# Mutating a minibinder against a CDI immunity protein domain-containing protein

The target is a CDI immunity protein domain-containing protein.

Target sequence: MIDLSWLEQLRKHFSSSGLEYEDLYEIIKKSLSMGKINFPAFIYEASRGFGFCASEGHFYSLDQDWDDPKAFNEVSFFQGEVETSSIPVADYIALMKIAADVYSDYFPDEKDGVLNSAKRLEKRYSSPAV

Starting binder sequence: QRLPPRARQVEPFRGLRLVRDEDTGDYYLFYLEGGEYRELARFSDPLEARRAFVRVALRIARAARARQ

In silico complex, binder last:
């Protein structure tokens, strides 16, 4: 049995952030509940600049998914060929840091790896202009 | 091109397919066009396969927006 009880708390924290979170939350929920990836791997991939595709063509991209990574300037979410939302990179990072914190509270054995990935993610998209 | 005999579809996205050969454990990225599969890439690592899927899915979605 996959333990996904932390996702209810994650949604509450996302909701409290005031950020647009629905697409990211659904991708995390779908990807994990279908056993496609676990959260430590999900945030590790993000720290390397890779997005993820959940079921039925619900996906988002980060810079390494673009043909020109230097053109990457926002996190776009798609359902098939339709962009369902787009958020600032800073907002995406804030949401992923929230997810890392909530996950770490539920799974302390994974804490160091997950928080390190969150820090690398933040560093990856640090910019003097942002 | 042709699917492996014991293929399991991992991800669909319009004509794009990520498929796992259940005999070898290898992943194939196919594109279905005119009733035929074109092999785009092969992977032994599931994460590399999923990265490739997202990259091509993004190209497809962006091309569709450019046509609008």
């Amino acid at each position: 049995m996959i333990d996904l009880s932390w996702l209810e708390q994650l949604r509450k924290h996302f909701s409290s952030s005031g950020l647009e979170y629905e697409d990211l939350y659904e991708i995390i929920k779908k990807s994990l509940s279908m056993g496609k990836i676990n959260f430590p791997a999900f945030i590790y991939e993000a720290s390397r600049g890779f997005g993820f595709c959940a079921s039925e063509g619900h996906f988002y991209s980060l810079d390494q998914d673009w043909d020109d990574p230097k053109a990457f300037n926002e996190v776009s979410f798609f359902q098939g060929e339709v962009e369902t939302s787009s958020i600032p990179v800073a907002d995406y990072i804030a949401l992923m840091k929230i997810a890392a914190d909530v996950y770490s509270d539920y799974f302390p054995d994974e804490k160091d790896g997950v928080l390190n990935s969150a820090k690398r993610l933040e560093k990856r998209y640090s910019s003097p202009a942002v | 091109q042709r699917l492996p005999p014991r293929a399991r579809q991992v991800e669909p996205f319009r004509g794009l397919r990520l498929v796992r050969d259940e005999d070898t454990g290898d992943y194939y990225l196919f594109y279905l066009e005119g009733g035929e599969y074109r092999e785009l890439a092969r992977f032994s690592d599931p994460l590399e396969a999923r990265r490739a899927f997202v990259r091509v899915a993004l190209r497809i979605a962006r091309a569709a927006r450019a046509r609008q």

All structures and changes in binding described here come from computation, and none has been measured.

## The middle of the binder helix

The first mutant of the binder is p.Val54Ile + p.Ala61Arg. In the starting design, which serves as the template, Val54 sits against target Phe52, Cys53 and Asp65, and Ala61 against target Phe78. Predicted binding is about unchanged, so the template stays. Ile54 additionally reaches target Phe59, while Arg61 adds a hydrogen bond to the target's Glu81 backbone and a salt bridge to its Glu83. Losses elsewhere may cancel these gains, as binder Phe13 leaves target Gly57 and Phe59.

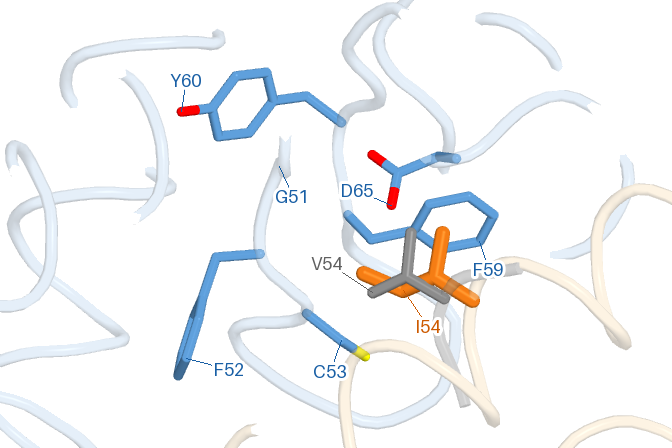
The p.Val54Ile site, with the old side chain gray, the new one orange, and target residues including Phe52, Cys53 and Phe59 blue. Throughout, dashed lines are the polar contacts of just the one model drawn; the text follows the consensus of the predictions, so the two can differ.

Next, p.Val54Met alone replaces the same valine beside target Phe52, Cys53 and Asp65. This mutant is predicted to bind more weakly. Methionine extends to target Phe59 and Ser61, but binder Ala57 and Leu58 both lose that phenylalanine. The longer side chain probably makes room for itself at its neighbours' expense.

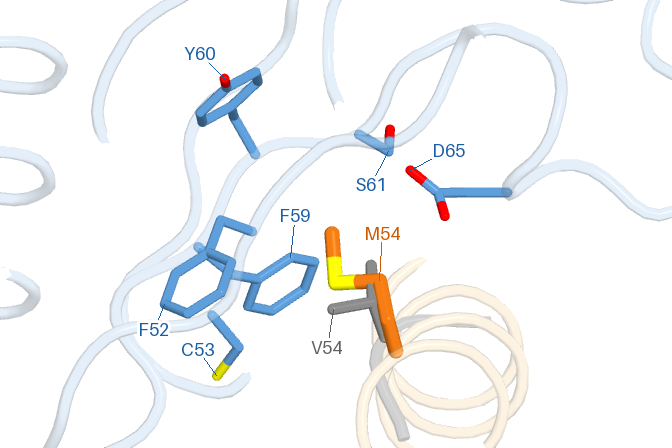
The p.Val54Met mutation among target Phe52, Cys53, Phe59, Ser61 and Asp65.

## The binder strand and the helix beside it

In p.Gln9Pro + p.Glu11Gln, the old Gln9 has no lasting partner on the target, whereas Glu11 forms a salt bridge with target Lys36. The mutant scores level with the template and is not kept. The binder shifts, leaving Gln11 just grazing target Gly80. New contacts, such as binder Phe13 with target Glu81, may compensate for the missing charge pair.

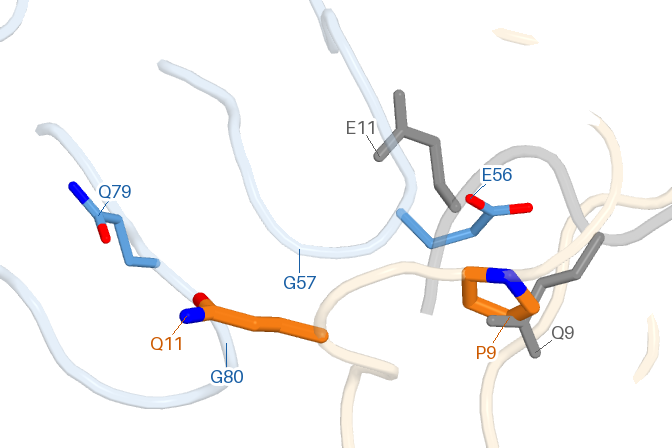
The p.Gln9Pro + p.Glu11Gln sites near target Glu56 and Gly80, with the old binder superposed on the new pose.

With p.Glu11Leu + p.Ala61Tyr, the binder replaces both the partner of target Lys36 and the small residue against target Phe78. The modelled interaction gets weaker. No reliable placement of the binder emerges, so contacts cannot show whether the lost charge or the added bulk is responsible.

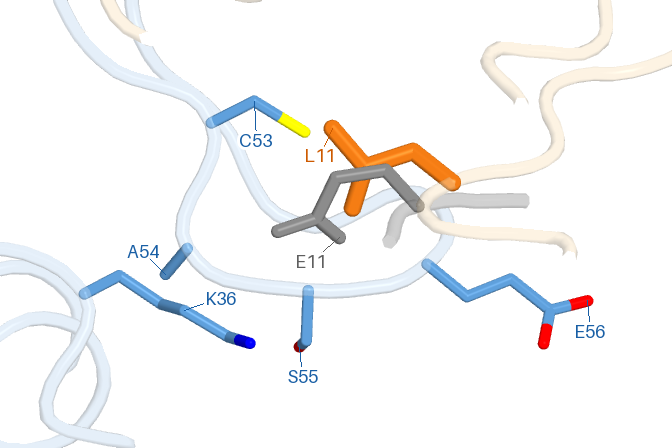
The p.Glu11Leu mutation beside target Lys36, Cys53 and Ser55.

The pair p.Phe53Leu + p.Ala57Met alters helix residues that touch target Cys53 and Phe59, respectively. The predicted effect is positive, and this mutant becomes the template. Leu53 keeps target Cys53, while Met57 spreads across target Cys53, Gly57 and Phe59. Covering nonpolar surface beyond alanine's reach is a plausible reason, although the two mutations are not tested separately.

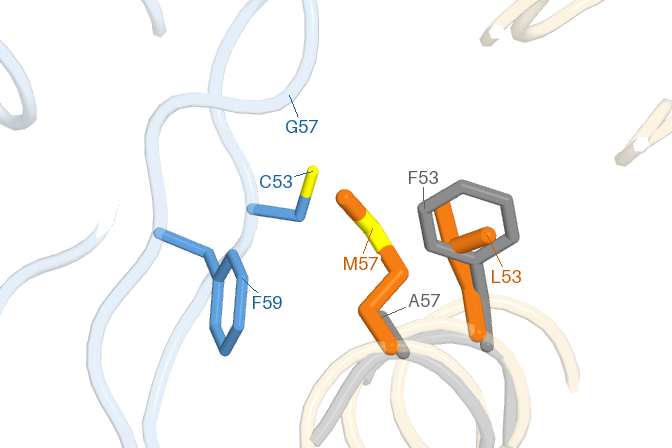
The p.Phe53Leu + p.Ala57Met pair with target Cys53, Gly57 and Phe59.

## Helix arginines and the target's acidic residues

In p.Arg55Leu + p.Arg59Tyr, both outgoing arginines form salt bridges with target Asp67. Arg55 also touches target Asp65 and hydrogen-bonds to the backbone of target Gln64. The mutant scores far below the template. Leu55 retains only the Asp65 contact, and Tyr59 finds no stable partner. Leaving the target's carboxylate and backbone without these polar partners is the likely cost.

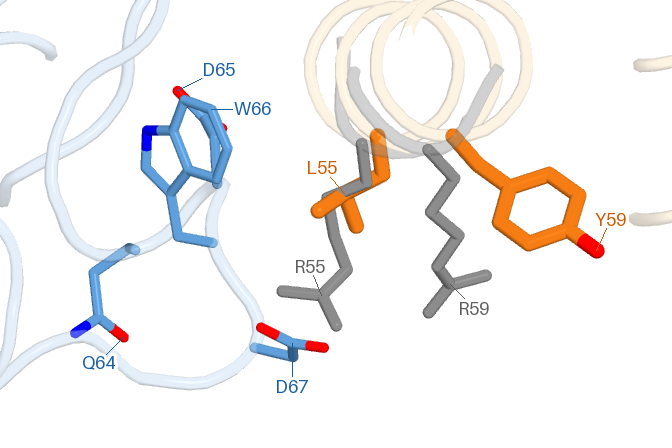
The p.Arg55Leu + p.Arg59Tyr pair beside target Gln64, Asp65 and Asp67.

Further along the helix, p.Ala64His + p.Arg65Tyr changes an alanine lying against target Glu81 and an arginine paired with target Glu83. Binding is predicted to weaken. His64 still meets Glu81, and Tyr65 rests on target Phe78 and Glu83, hydrogen-bonding to the latter's backbone. These contacts may be worth less than the salt bridge on such an acidic patch, though histidine could also contribute.

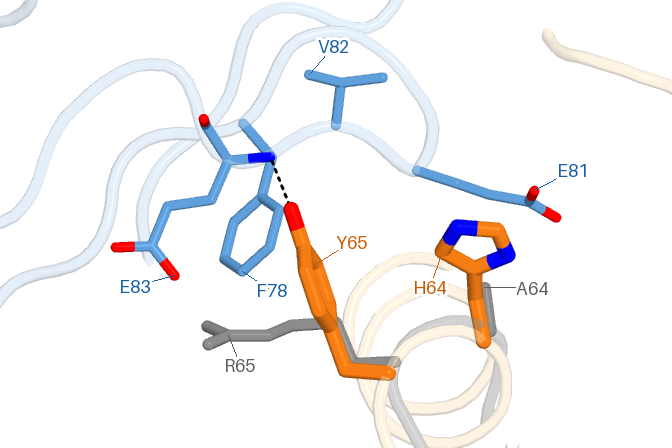
The p.Ala64His + p.Arg65Tyr pair near target Phe78, Glu81 and Glu83.

The mutant p.Val54Trp + p.Arg59Leu replaces the valine against target Phe52, Cys53 and Asp65, along with an arginine bridging to target Asp67. The modelled interaction gets much weaker. The binder's position is now uncertain, so new contacts cannot be assigned. Given the methionine result, tryptophan may be too large for position 54, but its effect is not isolated.

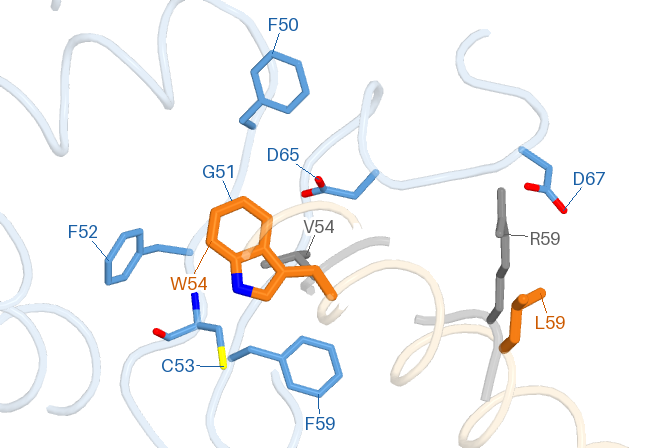
The p.Val54Trp + p.Arg59Leu pair with target Phe52, Cys53, Asp65 and Asp67.

## Around the strand and target Lys36

In p.Glu11Met + p.Leu47Phe, the original glutamate pairs with target Lys36 and the leucine leans on target Glu45. The predicted effect is negative. Met11 lies against target Cys53 and Ser55 instead, and Phe47 adds target Ile37, while binder Met57 loses target Gly57. The new packing apparently fails to repay the lost charge pair and the rearrangement nearby.

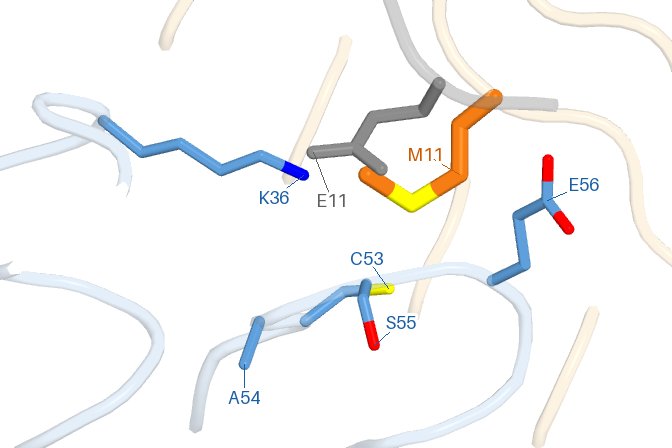
The p.Glu11Met mutation with target Lys36, Cys53 and Ser55.

Next door, p.Pro12Arg replaces a strand proline that makes no persistent contact with the target. This mutant is predicted to bind more tightly and becomes the template. Arg12 has no persistent contact either, so the interface does not explain the gain. Removing proline restores a backbone NH and may suit the strand, or the positive charge may favor an acidic target from a distance.

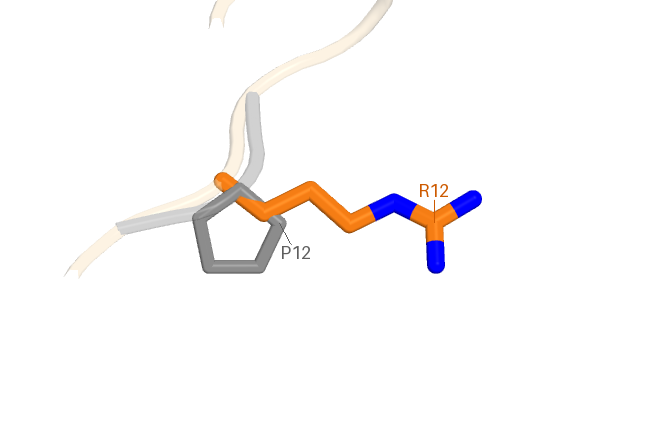
The p.Pro12Arg site, with no target residue near enough to draw.

## The helix face along target Phe59 and Asp67

The single mutation p.Arg59His changes an arginine that forms a salt bridge with target Asp67. The predicted effect is roughly neutral, and the template is retained. His59 only brushes the aspartate, while binder Arg55 gains a hydrogen bond to the backbone of target Asp65. Arg55 may be enough to hold this area.

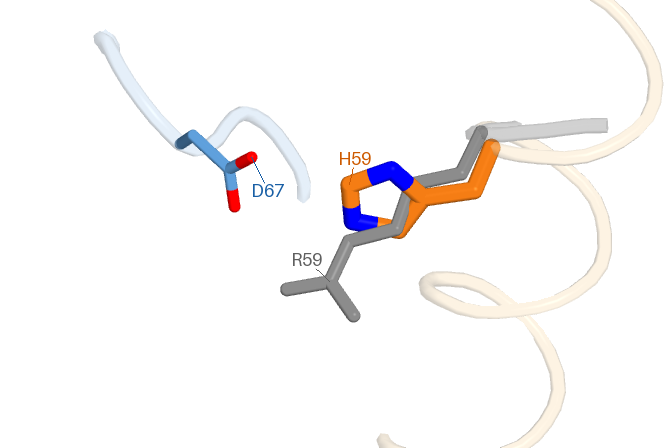
The p.Arg59His mutation opposite target Asp67.

In p.Leu53Phe + p.Met57Leu, the outgoing leucine touches target Cys53, and the methionine, in this template, touches target Gly57 and Phe59. The modelled interaction gets stronger, and both mutations are carried forward. The restored Phe53 keeps target Cys53, and Leu57 sits on target Cys53 and Phe59. Leucine is less flexible than methionine and may fill this space at a lower cost in mobility, though the returning aromatic ring could share the credit.

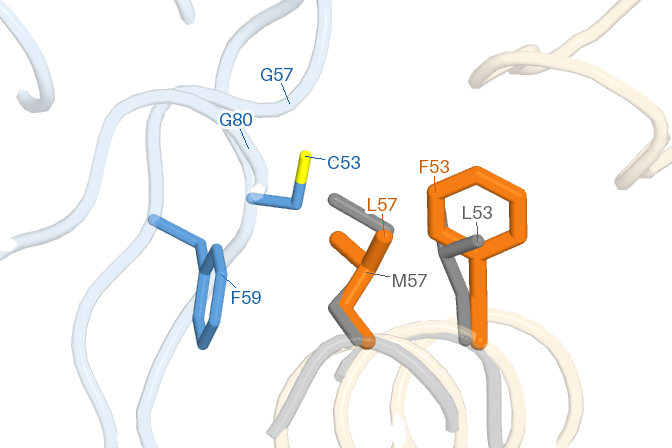
The p.Leu53Phe + p.Met57Leu pair with target Cys53, Gly57 and Phe59.

The mutant p.Val10Trp + p.Leu58Val alters a valine that skims target Lys36 and a leucine nestled among target Phe59, Ser61, Asp65 and Trp66. It scores below the template. Trp10 remains marginal, and Val58 keeps only target Trp66. The likelier cause is position 58, since valine is shorter than leucine and less favorable in a helix.

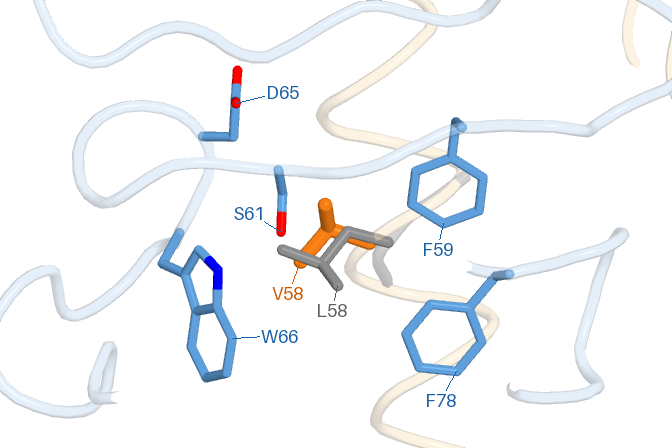
The p.Leu58Val mutation among target Phe59, Ser61, Asp65 and Trp66.

With p.Leu47Tyr + p.Arg55His, the changes fall on the leucine beside target Glu45 and the arginine engaging target Gln64, Asp65 and Asp67. Predicted binding hardly moves, and neither mutation is kept. Tyr47 adds target Ile37 and Ala41, while His55 hydrogen-bonds to target Asp67 and the Asp65 backbone. A polar substitute thus seems workable at position 55, at least alongside Tyr47 and with binder Arg59 still present.

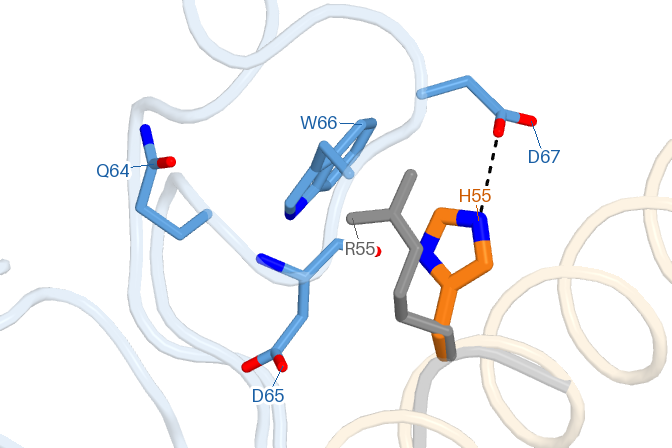
The p.Arg55His mutation beside target Gln64, Asp65 and Asp67.

In p.Val54Ile + p.Leu57Ala, the valine contacts target Phe52, Cys53 and Asp65, and the leucine covers target Cys53 and Phe59. The mutant is predicted to bind much more weakly. Ile54 adds target Phe59, but Ala57 cannot reach Cys53, and binder Phe13 loses target Gly57 and Gly80. Because Ile54 appeared in a neutral mutant earlier, shrinking position 57 is the stronger suspect.

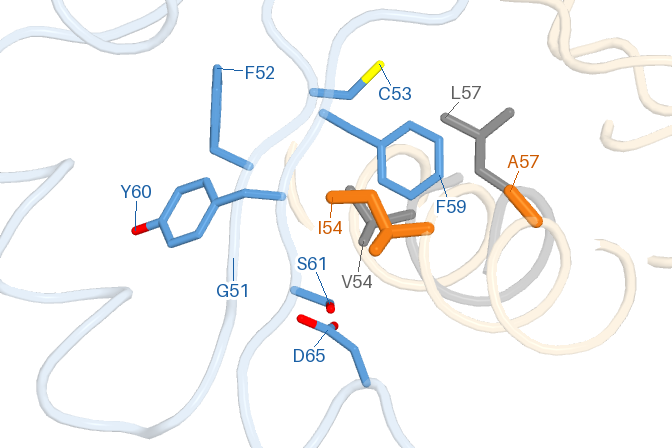
The p.Val54Ile + p.Leu57Ala pair with target Phe52, Cys53 and Phe59.

The combination p.Glu11Val + p.Val54Ile changes the same valine together with the glutamate paired to target Lys36. The predicted effect is strongly negative. Ile54 keeps the old valine's partners, while Val11 makes only glancing contact with target Cys53 and Ala54. Losing the salt bridge may matter, but the Gln11 mutant tolerated that, so a nonpolar residue here or a poor fit of Ile54 beside Leu57 may also be involved.

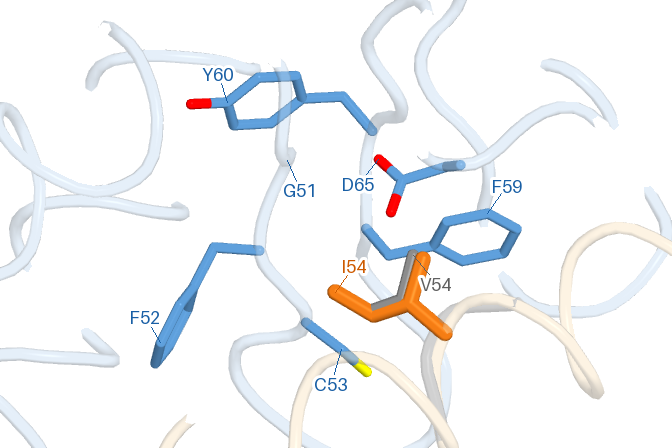
The p.Val54Ile mutation with target Phe52, Cys53 and Asp65.

On its own, p.Leu57Arg replaces the leucine lying across target Cys53 and Phe59. The result scores far below the template. The model cannot place this binder with confidence. A reasonable inference is that this nonpolar patch resists burying a charged group, which would have to give up its surrounding water.

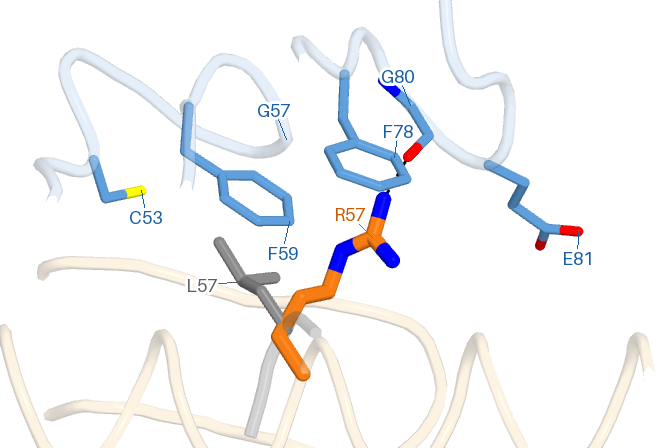
The p.Leu57Arg mutation near target Cys53, Phe59 and Phe78.

## Charge pairs around the nonpolar patch

The mutation p.Arg59His now returns on the current template, where the arginine still bridges to target Asp67. Modelled binding stays about the same, and the arginine is kept. This time His59 hydrogen-bonds to the aspartate. Both tests suggest that this salt bridge is dispensable while binder Arg55 remains.

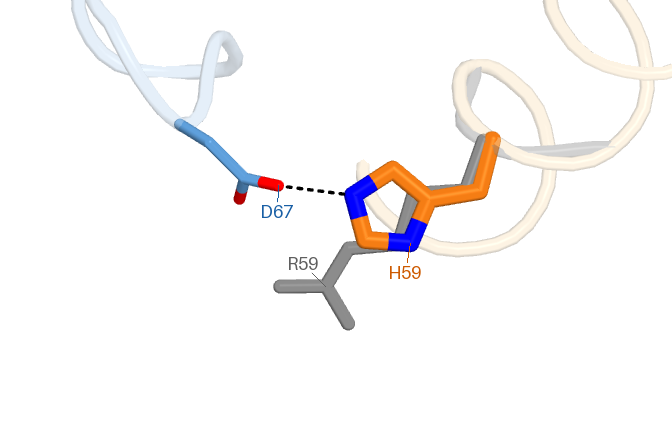
The p.Arg59His site alongside target Asp67.

In p.Glu11Trp + p.Arg50Phe, the glutamate pairs with target Lys36, while the arginine lies against target Phe52 and that same, like-charged lysine. The modelled interaction becomes far weaker. There is no dependable binding geometry to interpret. Any relief from charge repulsion is presumably outweighed by the lost salt bridge, the bulky rings, or both.

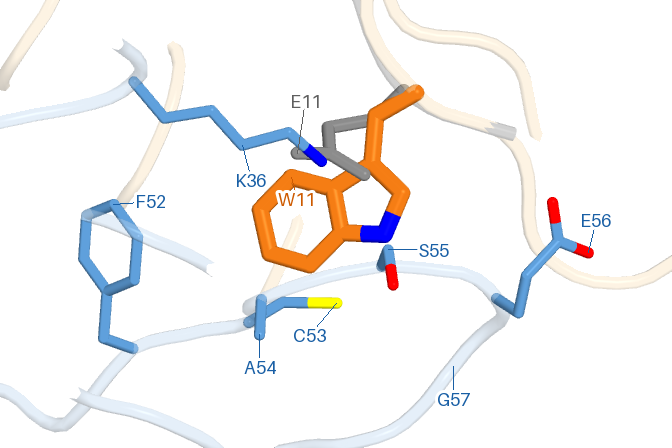
The p.Glu11Trp mutation near target Lys36 and Cys53, with the mutant superposed on the template's pose.

## The interface as a whole

The best design is the template established by p.Leu53Phe + p.Met57Leu, and it is predicted to bind far more tightly than the start. Since position 53 reverts to phenylalanine, the net change is just p.Pro12Arg + p.Ala57Leu.

Final binder sequence: QRLPPRARQVERFRGLRLVRDEDTGDYYLFYLEGGEYRELARFSDPLEARRAFVRVLLRIARAARARQ

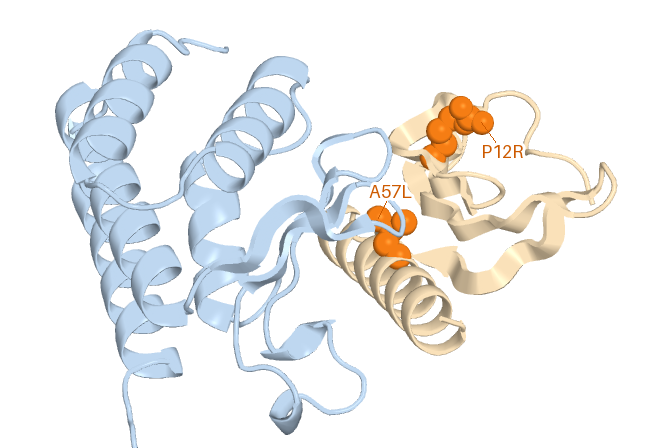
The final complex, with the target pale blue, the binder pale orange, and side chains that differ from the start as orange spheres.

The predictions favor a helix that lays well-sized nonpolar side chains over target Phe52, Cys53, Phe59 and Trp66. On the binder, that means compact valine at 54, leucine at 57 alongside Phe53, and leucine's reach at 58. They disfavor methionine at 54 and arginine at 57. Paired mutations also argue against tryptophan at 54 and against shrinking 57 or 58.

Around that centre, the predictions favor polar partners for the target's charges: binder Arg55 and Arg59 toward target Asp67, Arg65 toward target Glu83, and Glu11 toward target Lys36. Histidine appears tolerable at either 55 or 59, but avoid replacing both arginines with largely hydrophobic residues. Every mutant with a hydrophobic residue at 11 scores lower, although each carries another mutation too. At binder position 12, arginine is favored over proline without any lasting contact to the target, while several mutants that add contacts bring no predicted gain.